Editing a nanobody against an acyl carrier protein

The target is an acyl carrier protein from Oscillospiraceae, a member of the family that carries growing fatty acid chains.

Target sequence: MECGVISMALETIKKLLANYKHIDESLITRETTFESIGIDSLDTVDLVIDLEEAFHIIIERDETIETVGELVDIIDELSCQEG

Starting nanobody: QVQLVESGGGLVQAGGSLRLSCAASGFTSSIAEMGWYRQAPGKEREFVAAILVLFGITYYADSVKGRFTISRDNAKNTVYLQMNSLKPEDTAVYYCAVRDGDRYSRGELTLYWGQGTQVTVSS

Folding the sequences together gives this model.
Amino acid sequence: MECGVISMALETIKKLLANYKHIDESLITRETTFESIGIDSLDTVDLVIDLEEAFHIIIERDETIETVGELVDIIDELSCQEG
Amino acid sequence: QVQLVESGGGLVQAGGSLRLSCAASGFTSSIAEMGWYRQAPGKEREFVAAILVLFGITYYADSVKGRFTISRDNAKNTVYLQMNSLKPEDTAVYYCAVRDGDRYSRGELTLYWGQGTQVTVSS
């Protein structure tokens, strides 16, 4: 369990999105919406796969995720859970 | 085992409204995208609307923007198409479409189709 460790989720998400969409990662903040990035269904699946592998988690949500910051918080929460 | 169950089609007068539903079941992985296409007699099947499930982002064909609204039940794999201000040119068979978000099939999202439901808009 890695609770209390500095989160790497934001930086990881920024790098992945920048790679998929060929944008400057410095322009991505917690307040950035996924809609504004122009993410499509293939990008979405790739992002989920890459994040699940990087953080050893399973991302399953009933509620939609609007902003990068919301996804960061979800990853941090899941990374702190023990099973 | 995958099933797409459509409902809500029918006959309606111009200016009227209909709400289509599509319930998806039997998927073992997360659904990536749910949407609607339509096909009028003698025409090619065309995109109407879609929603990215994880992010809730919606897309619409120009011909339906402002009149149609796609939405999803968060707790169920059910997508809806609210069709308002219907016109005779909206007459078509409407097909539910679902893209599987299989985590091990990068670059290849399996596309599933419903059986279609007829929408007829009379003048």

The site spans the target's helical residues from Ser41 to Glu52, together with Phe34, Glu35 and the loops around Ile39 and Ile65. Numbering is sequential along each chain, not by an antibody scheme. Every edit is to the nanobody, and each round is compared with the current lead, initially the starting design. All structures and binding effects here are computed, and only experiments could confirm them.

1. What does V53I + R99W, in CDR2 and CDR3 respectively, do? Prediction: the modelled interface is about as good as before, and the current lead stays. Ile53, like the valine, only grazes the target's Thr64, while Trp99 gives up arginine's faint contact with the target's Ser41. The extra bulk finds nothing to pack against.

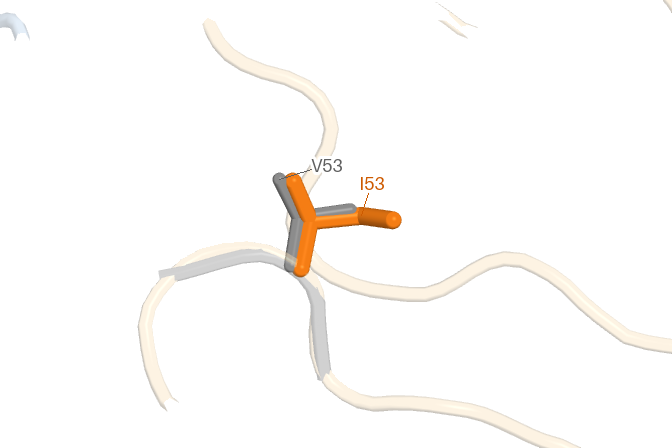
V53I, with no target residue near enough to draw; close-ups show old side chains in gray, new ones in orange and target residues in blue. Here and below, any dashes link polar atoms that lie close in one sampled model; only those that persist from model to model count as bonds in the text.

2. How does L54I + Y59F, both in CDR2, fare? Prediction: the variant is far less likely to bind, by the model, and is dropped. No reliable pose emerges. In the current lead, Leu54 packs against the target's Thr44 and Ile65 and forms a backbone hydrogen bond with Ile65, while Tyr59 hydrogen-bonds to the target's Ile39 backbone. Isoleucine's branching near the backbone, phenylalanine's missing hydroxyl, or both could be responsible.

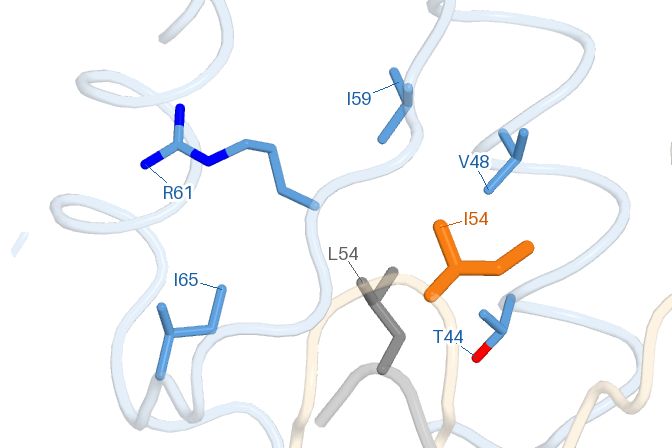
L54I with target Thr44, Val48, Ile59, Arg61 and Ile65.

3. What follows from L52V in CDR2 + G107L in CDR3? Prediction: the pair is expected to diminish binding and is set aside. Leu52 lies against the target's Ile39, Asp40 and Ser41; the shorter valine keeps Ser41 and meets Thr44 but loses the others. Leu107 makes no lasting contact where glycine brushed the target's Leu42.

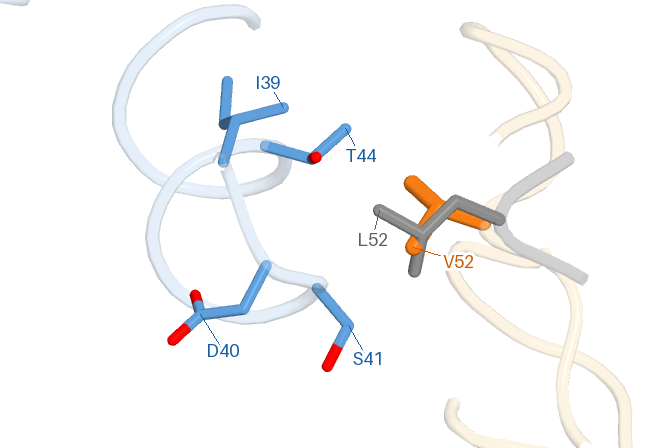
L52V with target Ile39, Asp40, Ser41 and Thr44.

4. What about I57F in CDR2 + L109V in CDR3? Prediction: the modelled interface deteriorates sharply, so the current lead holds. Ile57 rests on the target's Phe34 and Glu35, whereas Phe57 trades Glu35 for Thr44 and Ile65. Val109 loses leucine's packing on the target's Ser41 and Val45. The whole pose shifts, perhaps pushed by the larger ring or loosened by the smaller valine.

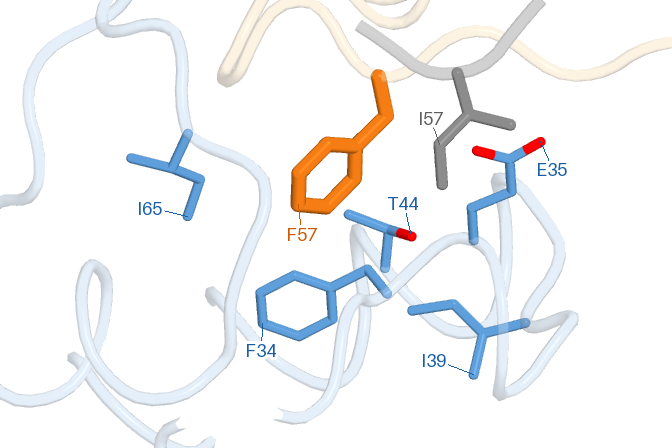
I57F with target Phe34, Glu35, Ile39, Thr44 and Ile65.

5. How does CDR2 respond to L52E + L54I? Prediction: the edits are expected to diminish binding greatly, and neither is kept. The model cannot place the nanobody with confidence. Glu52 would bring a negative charge beside the target's Asp40, but L54I is also present, so repulsion is only one possible cause.

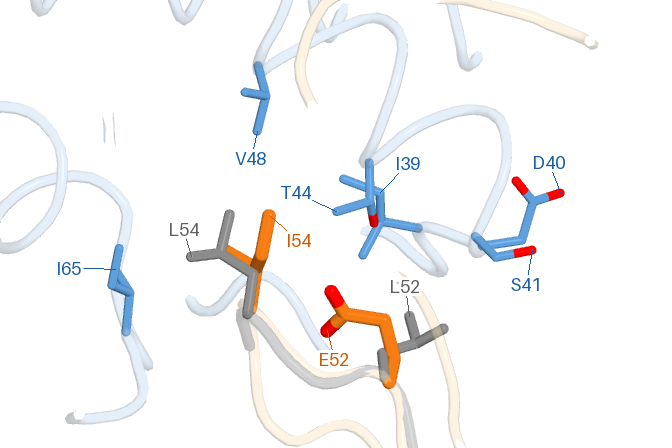
L54I + L52E laid onto the earlier design's pose, with target Ile39, Asp40, Ser41, Thr44, Val48 and Ile65.

6. What happens with L54I + R103H, the latter in CDR3? Prediction: this variant is much less likely to bind, by the model, and is discarded. Again there is no dependable pose. Arg103 forms a salt bridge with the target's Glu52, which a shorter, mostly neutral histidine would struggle to keep. Still, L54I is common to all the poses lost so far, making it a suspect although it is never tested alone.

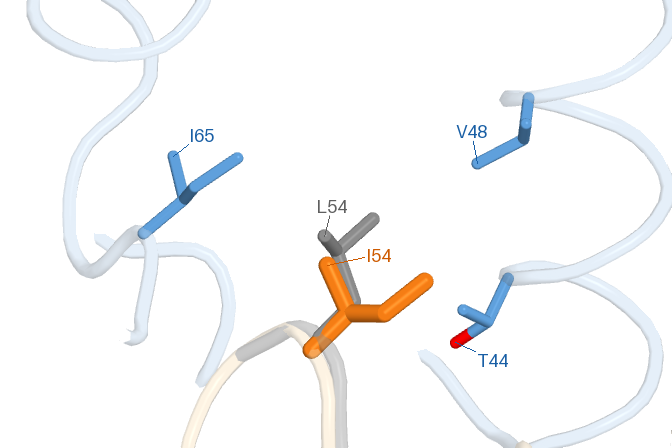
L54I with target Thr44, Val48 and Ile65.

7. What does G101Y alone do in CDR3? Prediction: the modelled interface improves, and this becomes the current lead. Glycine scarcely reaches the target's Val45, while tyrosine packs against Val45 and Ile49. The binder's Arg103 also gains contact with the target's Ile58. The ring probably helps by covering exposed hydrophobic surface on the helix.

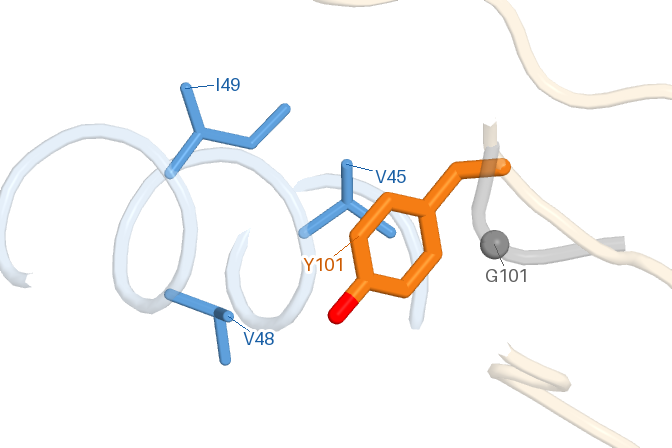
G101Y with target Val45, Val48 and Ile49.

8. How does R99K + R106D, both in CDR3, compare? Prediction: the pair is expected to boost binding and joins the current lead. Lys99 skims the target's Ser41 as arginine did. Asp106 gives up Arg106's salt bridges to the target's Asp50 and Glu53 and now only brushes Ile49. The contacts do not explain the gain.

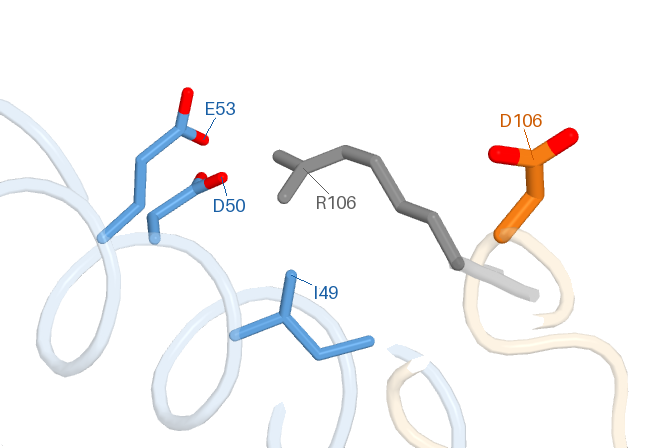
R106D with target Ile49, Asp50 and Glu53.

9. What is the effect of A32N in CDR1 + Y101G? Prediction: the result is less likely to bind, by the model, and the current lead stands. Asn32 hydrogen-bonds to the target's Ser41 backbone and packs on Val45, which alanine hardly touched. However, Gly101 surrenders the ring's packing on the target's Val45 and Ile49, and the binder's Arg103 loses contacts too. Given round 7, removing the tyrosine is the likelier cause.

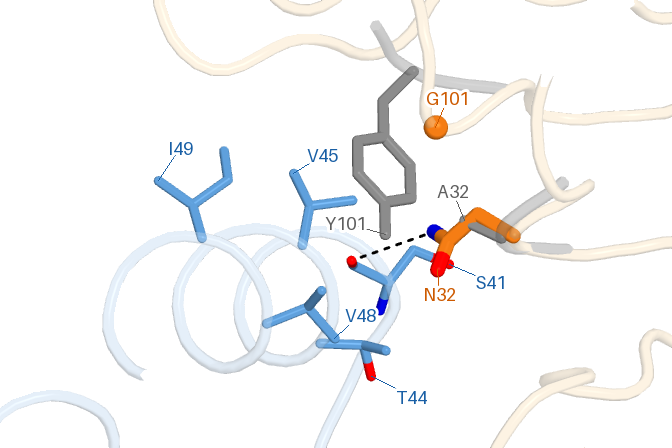
A32N + Y101G with target Ser41, Thr44, Val45, Val48 and Ile49.

10. Where does I57V in CDR2 + D100G in CDR3 take the design? Prediction: the modelled interface improves, and both edits enter the current lead. Val57 keeps isoleucine's contacts with the target's Phe34 and Glu35, and the binder's nearby Phe55 now reaches the target's Leu47. Position 100 has no stable contact before or after. A smaller residue may let CDR2 settle, or losing a negative charge may suit this acidic target.

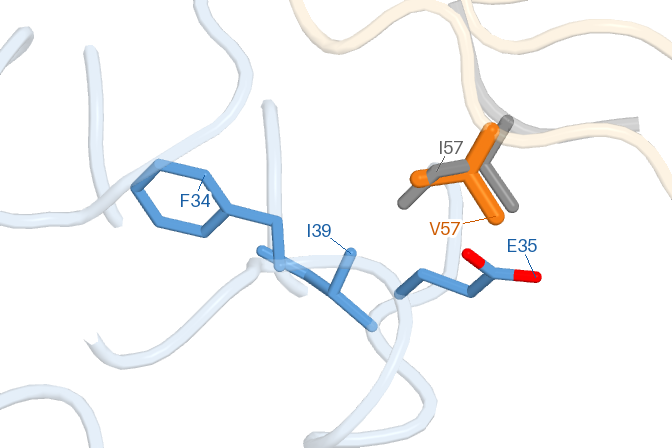
I57V with target Phe34, Glu35 and Ile39.

11. What comes of A32R + L52V? Prediction: binding is expected to diminish steeply, and the edits are dropped. No convincing pose is found. Ala32 sits just off the target's Ser41 and Val45, where arginine may be too large. L52V still allowed a pose in round 3, which casts suspicion on Arg32 or the combination.

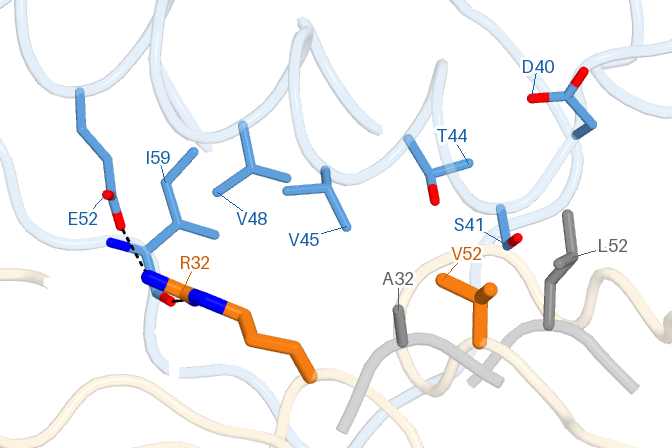
L52V + A32R with target Asp40, Ser41, Thr44, Val45, Val48, Glu52 and Ile59.

12. How does L52I + Y101T perform? Prediction: the modelled interface deteriorates, leaving the current lead in place. Ile52 keeps the target's Asp40 and Ser41 but exchanges Ile39 for Thr44. Thr101 retains the target's Val45 and loses Ile49, while the binder's Arg103 loses its salt bridge to the target's Glu60. Both new side chains seem to lack the reach of the old ones.

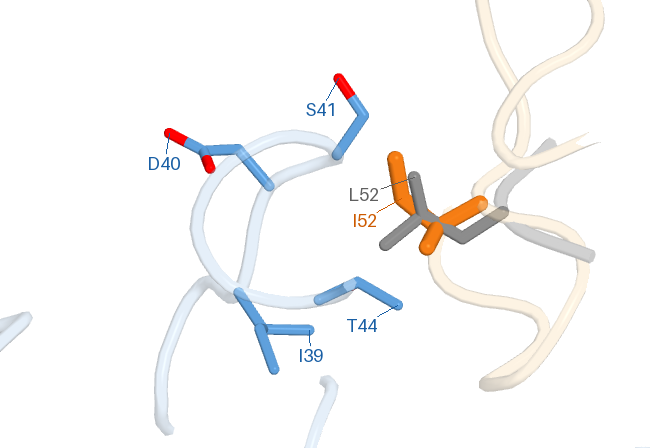
L52I with target Ile39, Asp40, Ser41 and Thr44.

13. What does L54P + G107D change? Prediction: the variant is far less likely to bind, by the model, and is not kept. Proline, which has no backbone NH, loses Leu54's hydrogen bond to the target's Ile65 and packs on Val48 instead. The binder's Phe55 takes over that bond but leaves the target's Phe34 and Ile39, suggesting that CDR2 has slipped. Asp107 merely grazes the target's Leu42, where glycine lay near Val45 and Ile49.

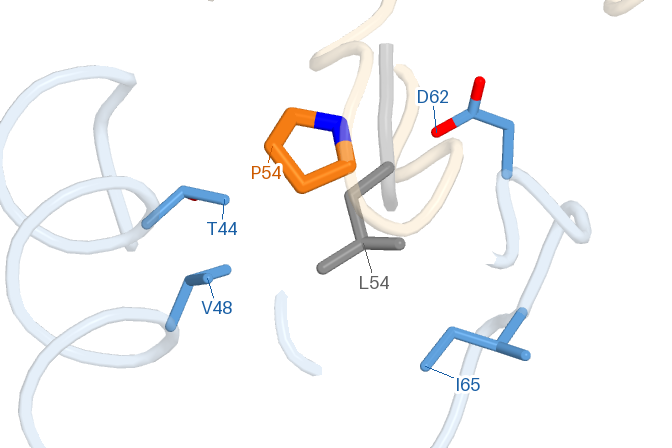
L54P with target Thr44, Val48, Asp62 and Ile65.

14. What results from D106R + L109Y in CDR3? Prediction: modelled binding is essentially unchanged, and the current lead remains. Arg106 restores packing on the target's Ile49 and salt bridges to Asp50 and Glu53. Tyr109 keeps leucine's contact with the target's Leu42 but loses Ser41. The edits may offset each other, though round 8 also suggests that these salt bridges are dispensable.

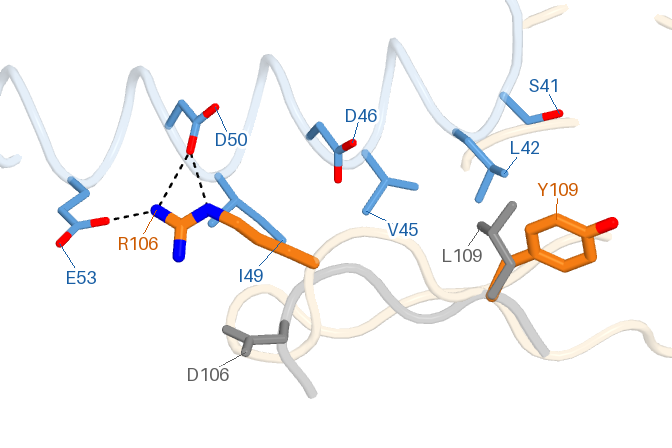
D106R + L109Y with target Ser41, Leu42, Val45, Asp46, Ile49, Asp50 and Glu53.

15. What does E33T alone do in CDR1? Prediction: it is expected to diminish binding severely and is set aside. Glu33 hydrogen-bonds to and packs against the target's Ser41, which threonine hardly reaches. The binder's framework residue Asn74 also loses its hold on the target's Asp62. Glutamate's length and carboxylate appear to anchor the nanobody at the start of the helix.

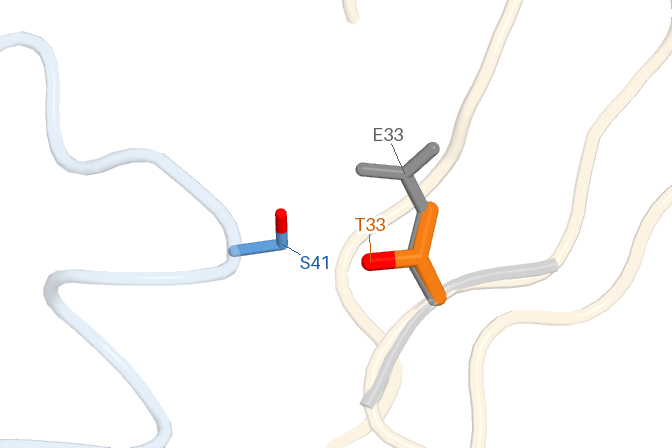
E33T with target Ser41.

16. How does G56F in CDR2 + R103Y in CDR3 turn out? Prediction: the modelled interface deteriorates greatly, and neither edit is carried forward. Where glycine only brushed the target's Thr64, Phe56 forms a backbone hydrogen bond with Ile65 and packs on Glu66. Tyr103, however, loses arginine's salt bridges to the target's Glu52 and Glu60 and its packing on Ile58. The missing charge is a plausible cause, though replacing a flexible glycine could also contribute.

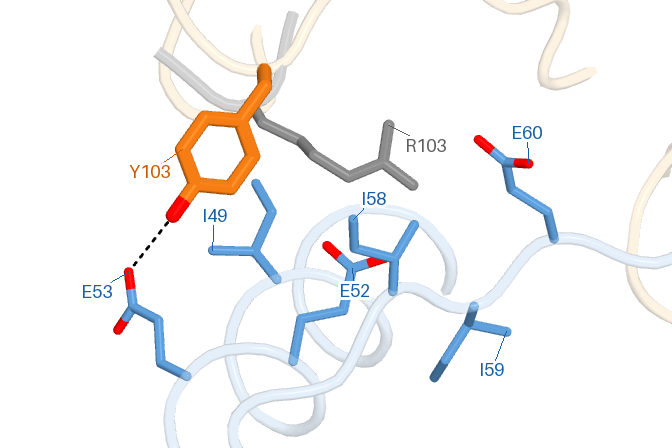
R103Y with target Ile49, Glu52, Glu53, Ile58, Ile59 and Glu60.

The best design comes from round 10 and carries I57V + R99K + D100G + G101Y + R106D. By the model, it is far more likely to bind than the starting nanobody, and its interface is confidently predicted.

Final nanobody: QVQLVESGGGLVQAGGSLRLSCAASGFTSSIAEMGWYRQAPGKEREFVAAILVLFGVTYYADSVKGRFTISRDNAKNTVYLQMNSLKPEDTAVYYCAVKGYDRYSDGELTLYWGQGTQVTVSS

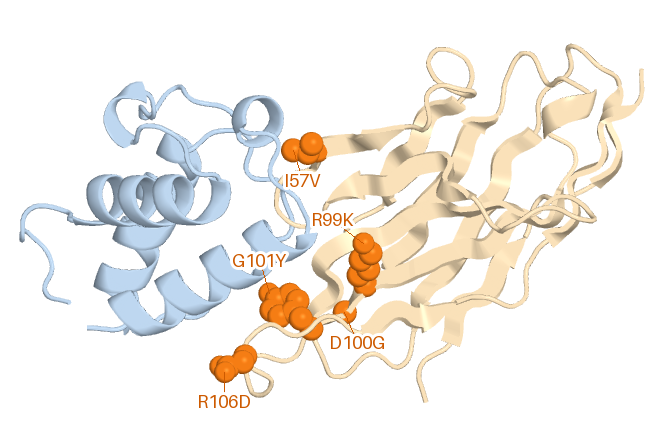
The final complex, with the target pale blue, the binder pale orange and side chains that differ from the start as orange spheres.

Against this target, the predictions most clearly favor the binder's Glu33 hydrogen-bonding to the target's Ser41, and a large ring, Tyr101, covering the target's Val45 and Ile49. With less certainty, since the edits came in pairs, they favor leucines at binder positions 52 and 54, the first against the target's Ile39 to Ser41 and the second paired with its Ile65 backbone. They also favor a small hydrophobic residue at 57 beside the target's Phe34, and Arg103 reaching the target's Glu52 and Glu60. The binder's Phe55 in the hydrophobic patch around the target's Phe34 and Leu47, Tyr59 at its Ile39 backbone and Leu109 on its Leu42 complete the modelled interface.

The predictions argue against shortening the binder's residues 33 or 101, and warn against valine, isoleucine or glutamate at 52, isoleucine or proline at 54, arginine at 32, phenylalanine at 57 and loss of the charge at 103. Added salt bridges at 106 bring no clear predicted benefit.